Student: Which surface of the target, an HNH nuclease domain-containing protein, does the binder cover?

Tutor: A mostly helical face, with aromatic and aliphatic side chains bordered by charged ones. All structures and binding effects here come from computation, not measurement.

Student: The target sequence is: MTRGVKTRAGGTWTEARYWSFIRSALRRSWSKYPVRFQVLQDARRVYTGIDKRTKWEYECADCKGWFKTKEVEVDHIESAGSLKKYEDLAGFCERLFCEKDNLRVLCKPCHKLRTQKEREDARAR

The starting binder is: MTERELRRYRRAFEDADDDEDMFLAFVIMLTRLVRENPSLRDKARKLFERFVEILSSGGEGSSEEAAEAFDALMELLEEVVRREKEQ

Backbone model:
Amino acid sequence: MTRGVKTRAGGTWTEARYWSFIRSALRRSWSKYPVRFQVLQDARRVYTGIDKRTKWEYECADCKGWFKTKEVEVDHIESAGSLKKYEDLAGFCERLFCEKDNLRVLCKPCHKLRTQKEREDARAR
Amino acid sequence: MTERELRRYRRAFEDADDDEDMFLAFVIMLTRLVRENPSLRDKARKLFERFVEILSSGGEGSSEEAAEAFDALMELLEEVVRREKEQ
């Protein structure tokens, strides 16, 4: 196996590590993106069940079930794609930090099913 | 790109609570610049790489260095807006 050449961060990082660092920072910032919260707000309703700790529940766009906050995720309809070089950056950010029309709320099981299908489709290509 | 949009970008950076918020503001502005001004791609790349190096170091004063890199990017955008007004 060929190890990557270290040309980044003063000769201490490979190109792959450099882009992994950037990708991780951007994906962590996604948790604070205002449109993400707006999509969640649009999908929620007041919880009226017996669990006193729960105030809101959210509709899954796929199964139409209602789930607690920790049971849902905001999913990109068109994924952000890869970020492996500078030329990828603009497109990646436009897709990652997109508008509501490219986002949906999914329960974790439905999200997992879509992620599995995306992986299968990517390998088939 | 308008002067109102430039002020919005600057405010987003100034209102940032931490390094990740600053990075987000920087990248959004950089992405807009490069998309609309492909000829500035290489200059933008240098500023982007400088910003990433500042954040990866995490040292004392990195916030001020990040602000300097953001200001350099803002100067590129201001020059673009100035030139468009002359047309």

How do they meet?

Tutor: Through the binder's second and third helices and a loop. Each round edits the binder and compares it with the reference, the best design so far.

Student: Is leucine 73 to valine predicted to be harmful or helpful?

Tutor: Harmful, apparently. Leu73, in helix 4, has no steady target contact, and the variant has no reliable pose. Perhaps the smaller valine supports the fold less well.

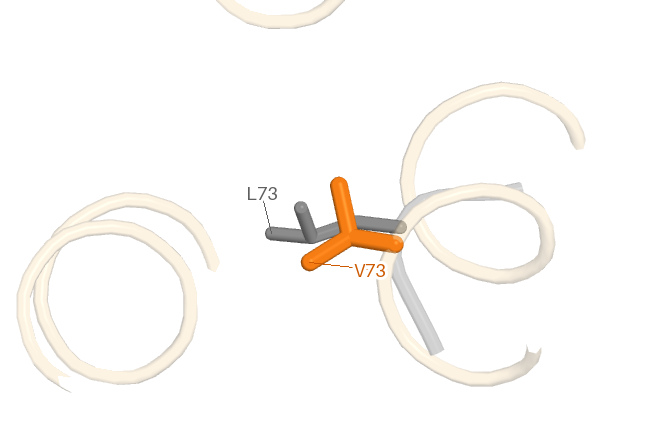
Leucine 73 to valine, with no target residue nearby; close-ups show old side chains gray, new ones orange and target residues blue. Here and below, any dashes link polar atoms that lie close in one sampled model; the text counts only contacts that most of the models share.

Student: Might the glutamate 20 to leucine variant be expected to bind more poorly?

Tutor: No; it should bind better, and becomes the reference. In helix 2, Glu20 forms a salt bridge with target Arg28. Leucine gives that up but packs against both Arg28 and Ala25, so nonpolar contact seems worth more here.

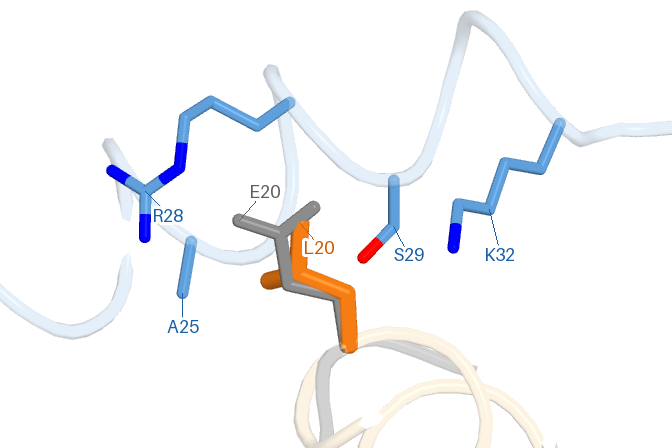
Glutamate 20 to leucine, with target Ala25, Arg28, Ser29 and Lys32.

Student: Does the modelled binder bind better with alanine 44 to methionine?

Tutor: No, far worse. Ala44, in helix 3, only grazes target Tyr86, and methionine leaves the pose uncertain. There may be no room for it.

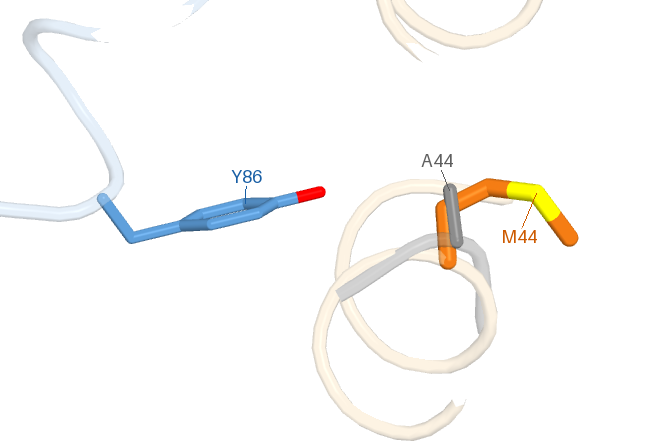
Alanine 44 to methionine, with target Tyr86.

Student: Give a predicted verdict on glutamate 49 to leucine: tighter, looser, or the same?

Tutor: Much looser. Glu49, in helix 3, pairs with target Arg8. Leucine cannot, and no dependable pose emerges, suggesting this charge pair matters.

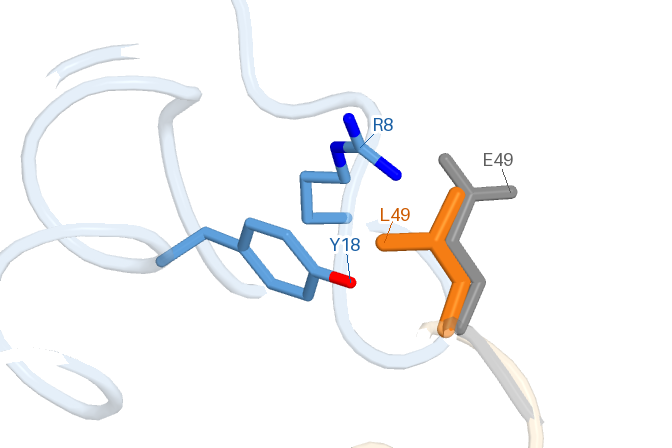
Glutamate 49 to leucine, overlaid on the earlier pose, with target Arg8 and Tyr18.

Student: What verdict would you give alanine 44 to glutamate?

Tutor: Unfavourable; computed binding falls sharply. Glutamate also just brushes target Tyr86, while binder Arg41 loses its backbone hydrogen bond to that residue. With methionine faring badly too, size is the likely problem.

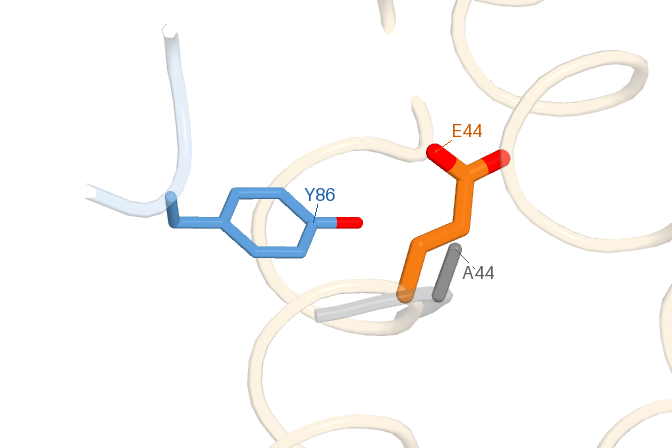
Alanine 44 to glutamate, with target Tyr86.

Student: Is arginine 45 to valine expected to harm or help?

Tutor: Neither, apparently, so the reference stays. In helix 3, Arg45 makes a backbone hydrogen bond to target Tyr86 and a salt bridge with Glu87, but sits near the target's like-charged Arg8. Valine keeps only the packing against Tyr86. Relieved repulsion may offset the losses, as may binder Arg41 taking over the bridge.

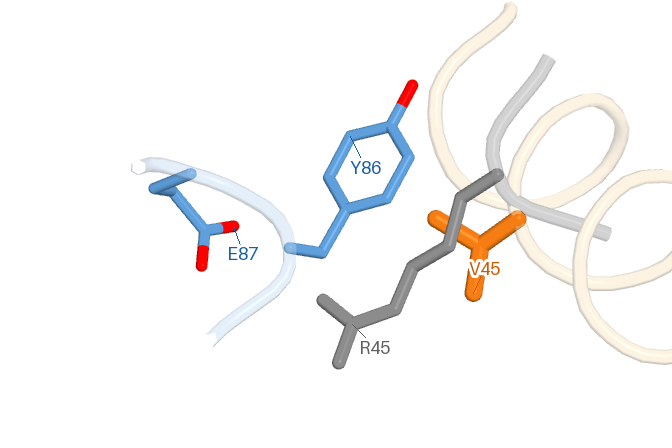
Arginine 45 to valine, with target Tyr86 and Glu87.

Student: Might arginine 35 to histidine be expected to weaken binding?

Tutor: Yes, poorer binding is expected. Arg35, in helix 2, forms a salt bridge with target Glu94. Histidine, shorter and mostly neutral, scarcely reaches it.

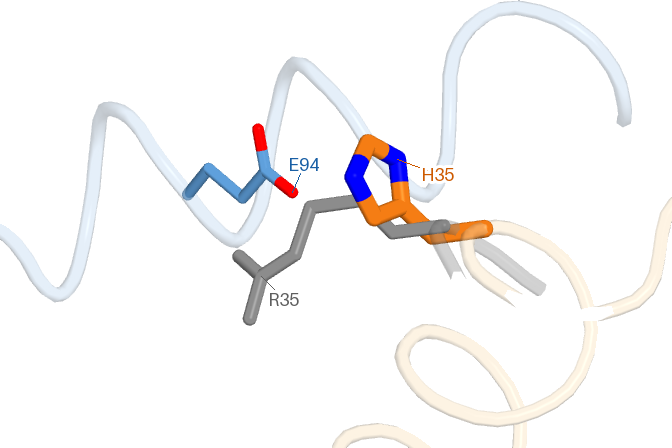
Arginine 35 to histidine, with target Glu94.

Student: Is predicted binding better with leucine 20 to isoleucine?

Tutor: No, far worse. Leucine rests against target Ala25 and Arg28, whereas isoleucine yields no trustworthy pose. Being nonpolar is evidently not enough; branching beside the backbone may suit this helical position badly.

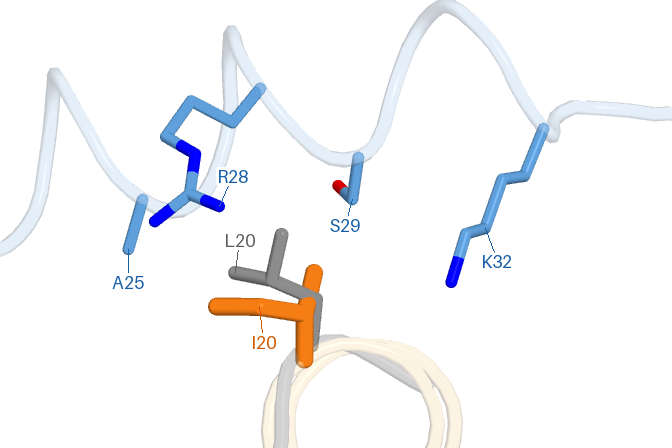
Leucine 20 to isoleucine, with target Ala25, Arg28, Ser29 and Lys32.

Student: Your forecast for aspartate 17 to glutamate: tighter, looser, or the same?

Tutor: Tighter, and it is the new reference. Neither side chain at this loop position touches the target steadily. Elsewhere, binder Leu20 gains contact with target Lys32, and binder Val34 with target Ala90. The effect looks indirect, its cause unclear.

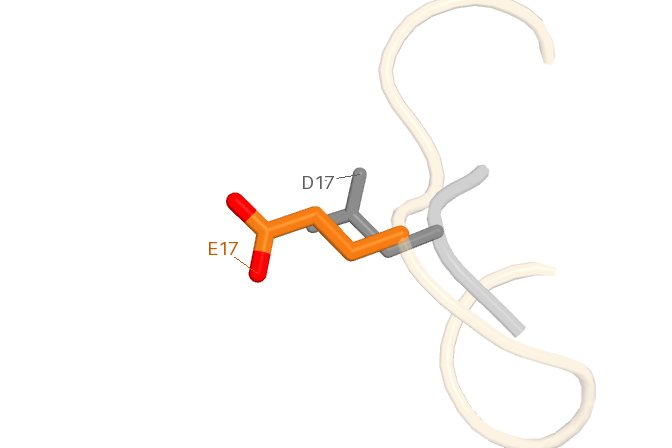
Aspartate 17 to glutamate, with no target residue nearby.

Student: What is the verdict on isoleucine 28 to histidine?

Tutor: Unfavourable; predicted binding goes down. Ile28, in helix 2, lies against target Tyr33; histidine meets Phe97 instead. Binder Leu20 and Leu24 also lose target Lys32. A polar ring probably fits this aromatic patch less well.

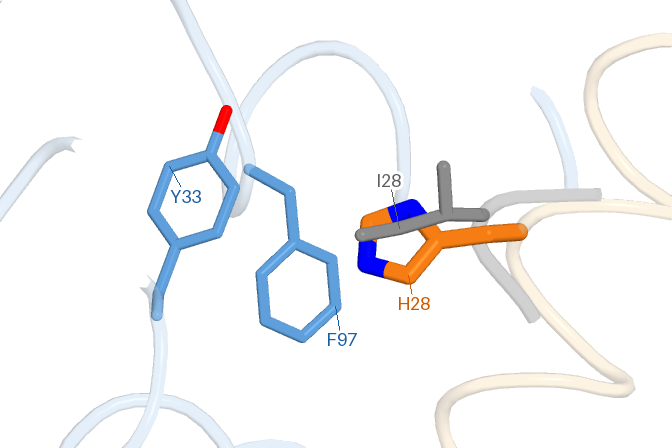
Isoleucine 28 to histidine, with target Tyr33 and Phe97.

Student: Is alanine 66 to arginine harmful or helpful in the predictions?

Tutor: Very harmful, apparently. Neither residue holds a target contact from this helix 4 position, yet binder Leu20, Thr31 and Val34 each lose one. Bulky arginine might disturb the helix bundle, though the contacts cannot establish that.

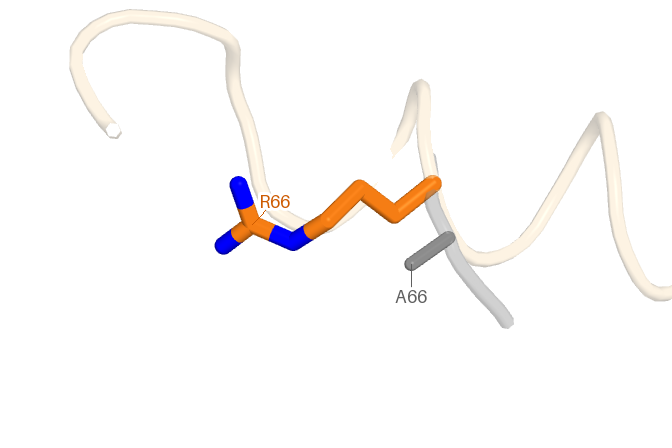
Alanine 66 to arginine, with no target residue nearby.

Student: Might the arginine 41 to phenylalanine variant bind more poorly?

Tutor: No; predicted binding is similar, and the reference stands. In helix 3, phenylalanine preserves arginine's packing and backbone hydrogen bond with target Tyr86, and also touches Glu87. Positive charge seems dispensable here.

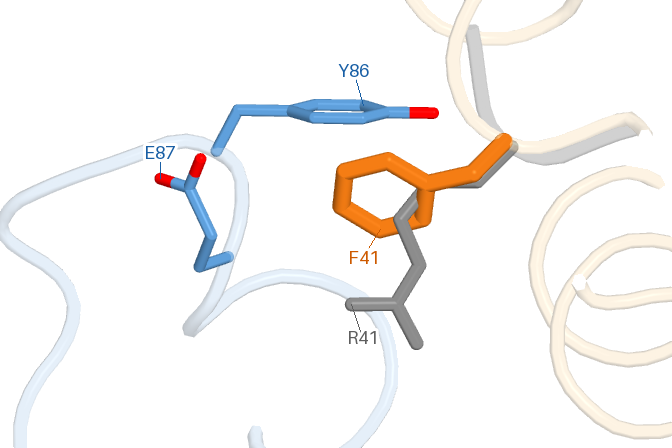
Arginine 41 to phenylalanine, with target Tyr86 and Glu87.

Student: Should the binder bind better with valine 27 to threonine?

Tutor: No, worse, by prediction. Val27, in helix 2, nestles against target Leu26 and Cys93; threonine retains only Leu26. Their shapes are alike, so the hydroxyl is probably unwelcome in these nonpolar surroundings.

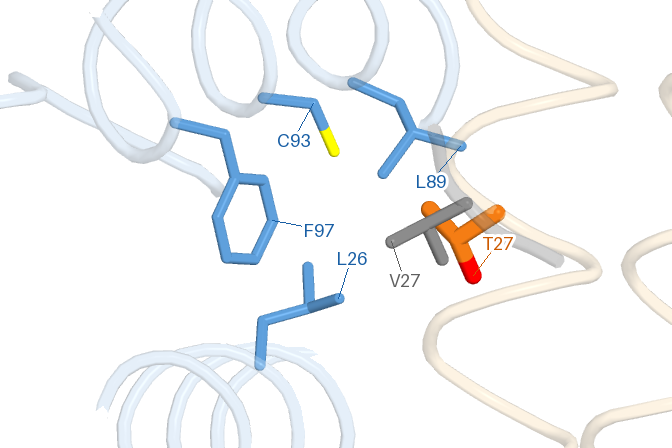
Valine 27 to threonine, with target Leu26, Leu89, Cys93 and Phe97.

Student: Give the computed verdict on serine 56 to isoleucine: tighter, looser, or the same?

Tutor: Tighter, so it becomes the reference. Ser56, in helix 3, touches target Trp13 and Phe21. Isoleucine keeps both and adds Ala9 and Tyr18, plausibly filling an aromatic-lined space that serine leaves partly empty.

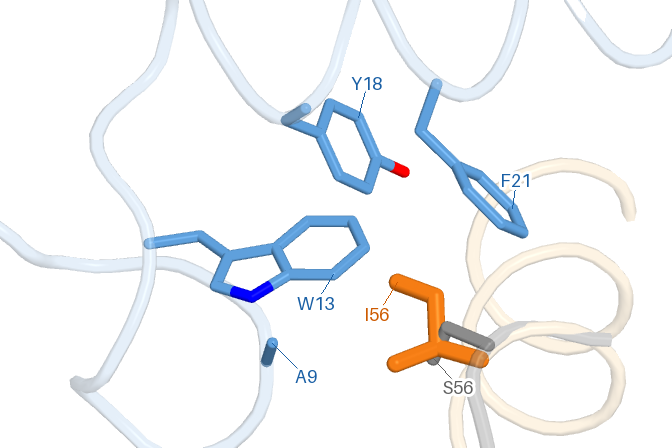
Serine 56 to isoleucine, with target Ala9, Trp13, Tyr18 and Phe21.

Student: What verdict would you give leucine 55 to glycine?

Tutor: Neutral; modelled binding is flat, and the edit is not kept. Leu55, in helix 3, leans on target Phe21, and glycine loses that contact. Perhaps binder Val52 and Ile56 already cover the ring adequately.

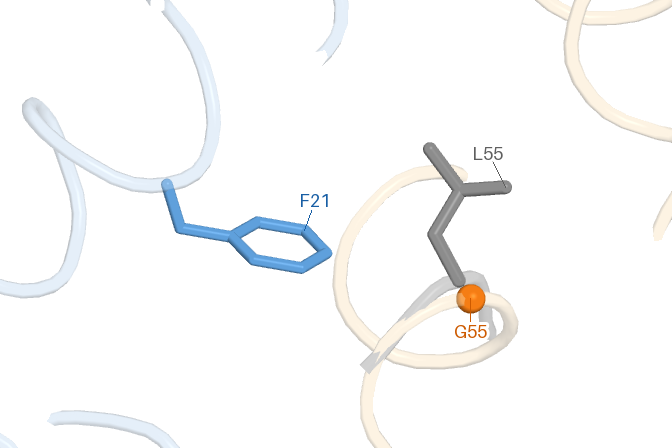
Leucine 55 to glycine, with target Phe21.

Student: Is valine 52 to leucine predicted to harm or help?

Tutor: To harm, and greatly. In helix 3, both residues contact target Tyr18, Phe21 and Ile22. But binder Leu20 loses a backbone hydrogen bond to target Ser29, and binder Val27 and Leu55 lose packing. The extra bulk may shift the whole binder.

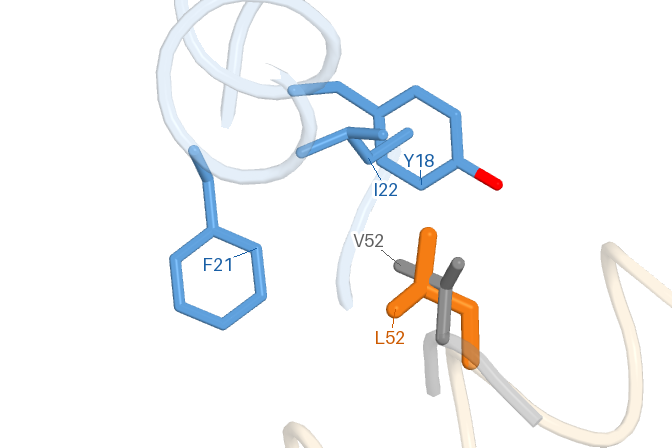
Valine 52 to leucine, with target Tyr18, Phe21 and Ile22.

Student: Might aspartate 21 to threonine be expected to weaken binding?

Tutor: No; binding should be similar, leaving the reference unchanged. Asp21, in helix 2, forms a salt bridge with target Lys32, which threonine hardly touches. Binder Asp18 also pairs with that lysine, possibly making Asp21 redundant.

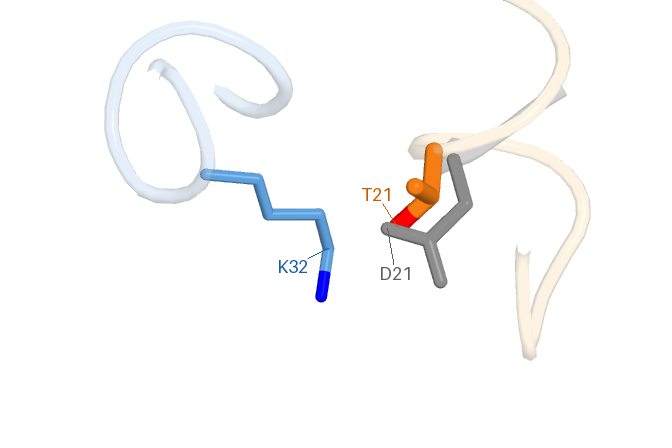
Aspartate 21 to threonine, with target Lys32.

Student: Which design is best overall?

Tutor: The one carrying glutamate 20 to leucine, aspartate 17 to glutamate and serine 56 to isoleucine. It is predicted to bind far better than the start, with a confidently modelled interface.

Its sequence is: MTERELRRYRRAFEDAEDDLDMFLAFVIMLTRLVRENPSLRDKARKLFERFVEILISGGEGSSEEAAEAFDALMELLEEVVRREKEQ

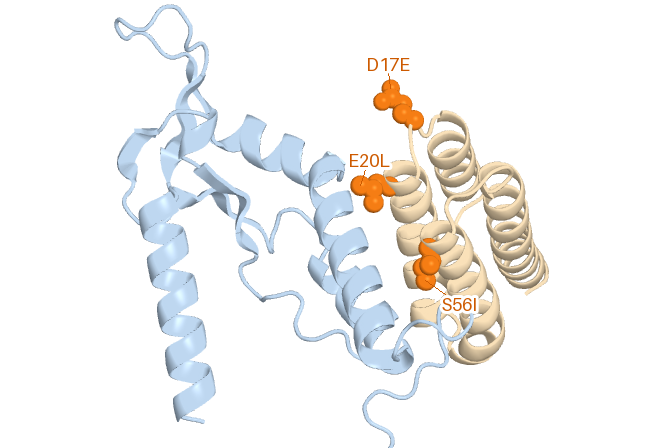
The final complex, target pale blue and binder pale orange, with side chains that differ from the start as orange spheres.

Student: So what does this target want from a binder?

Tutor: The predictions favor well-fitted nonpolar side chains: leucine at binder position 20 against target Ala25 and Arg28, valine at 27 against Leu26 and Cys93, isoleucine at 28 against Tyr33 and Phe97, and valine at 52 with isoleucine at 56 among the aromatics around Phe21. Binder Phe23 and Phe48 also pack into the interface, though neither is varied.

They favor keeping binder Glu49 opposite target Arg8 and binder Arg35 opposite target Glu94, plus glutamate at loop position 17. Binder positions 21, 41, 45 and 55 tolerate the replacements tried.

In the binder, they argue against larger residues at 44 and 52, isoleucine at 20, polar ones at 27 and 28, and, even away from the interface, arginine at 66 or valine at 73.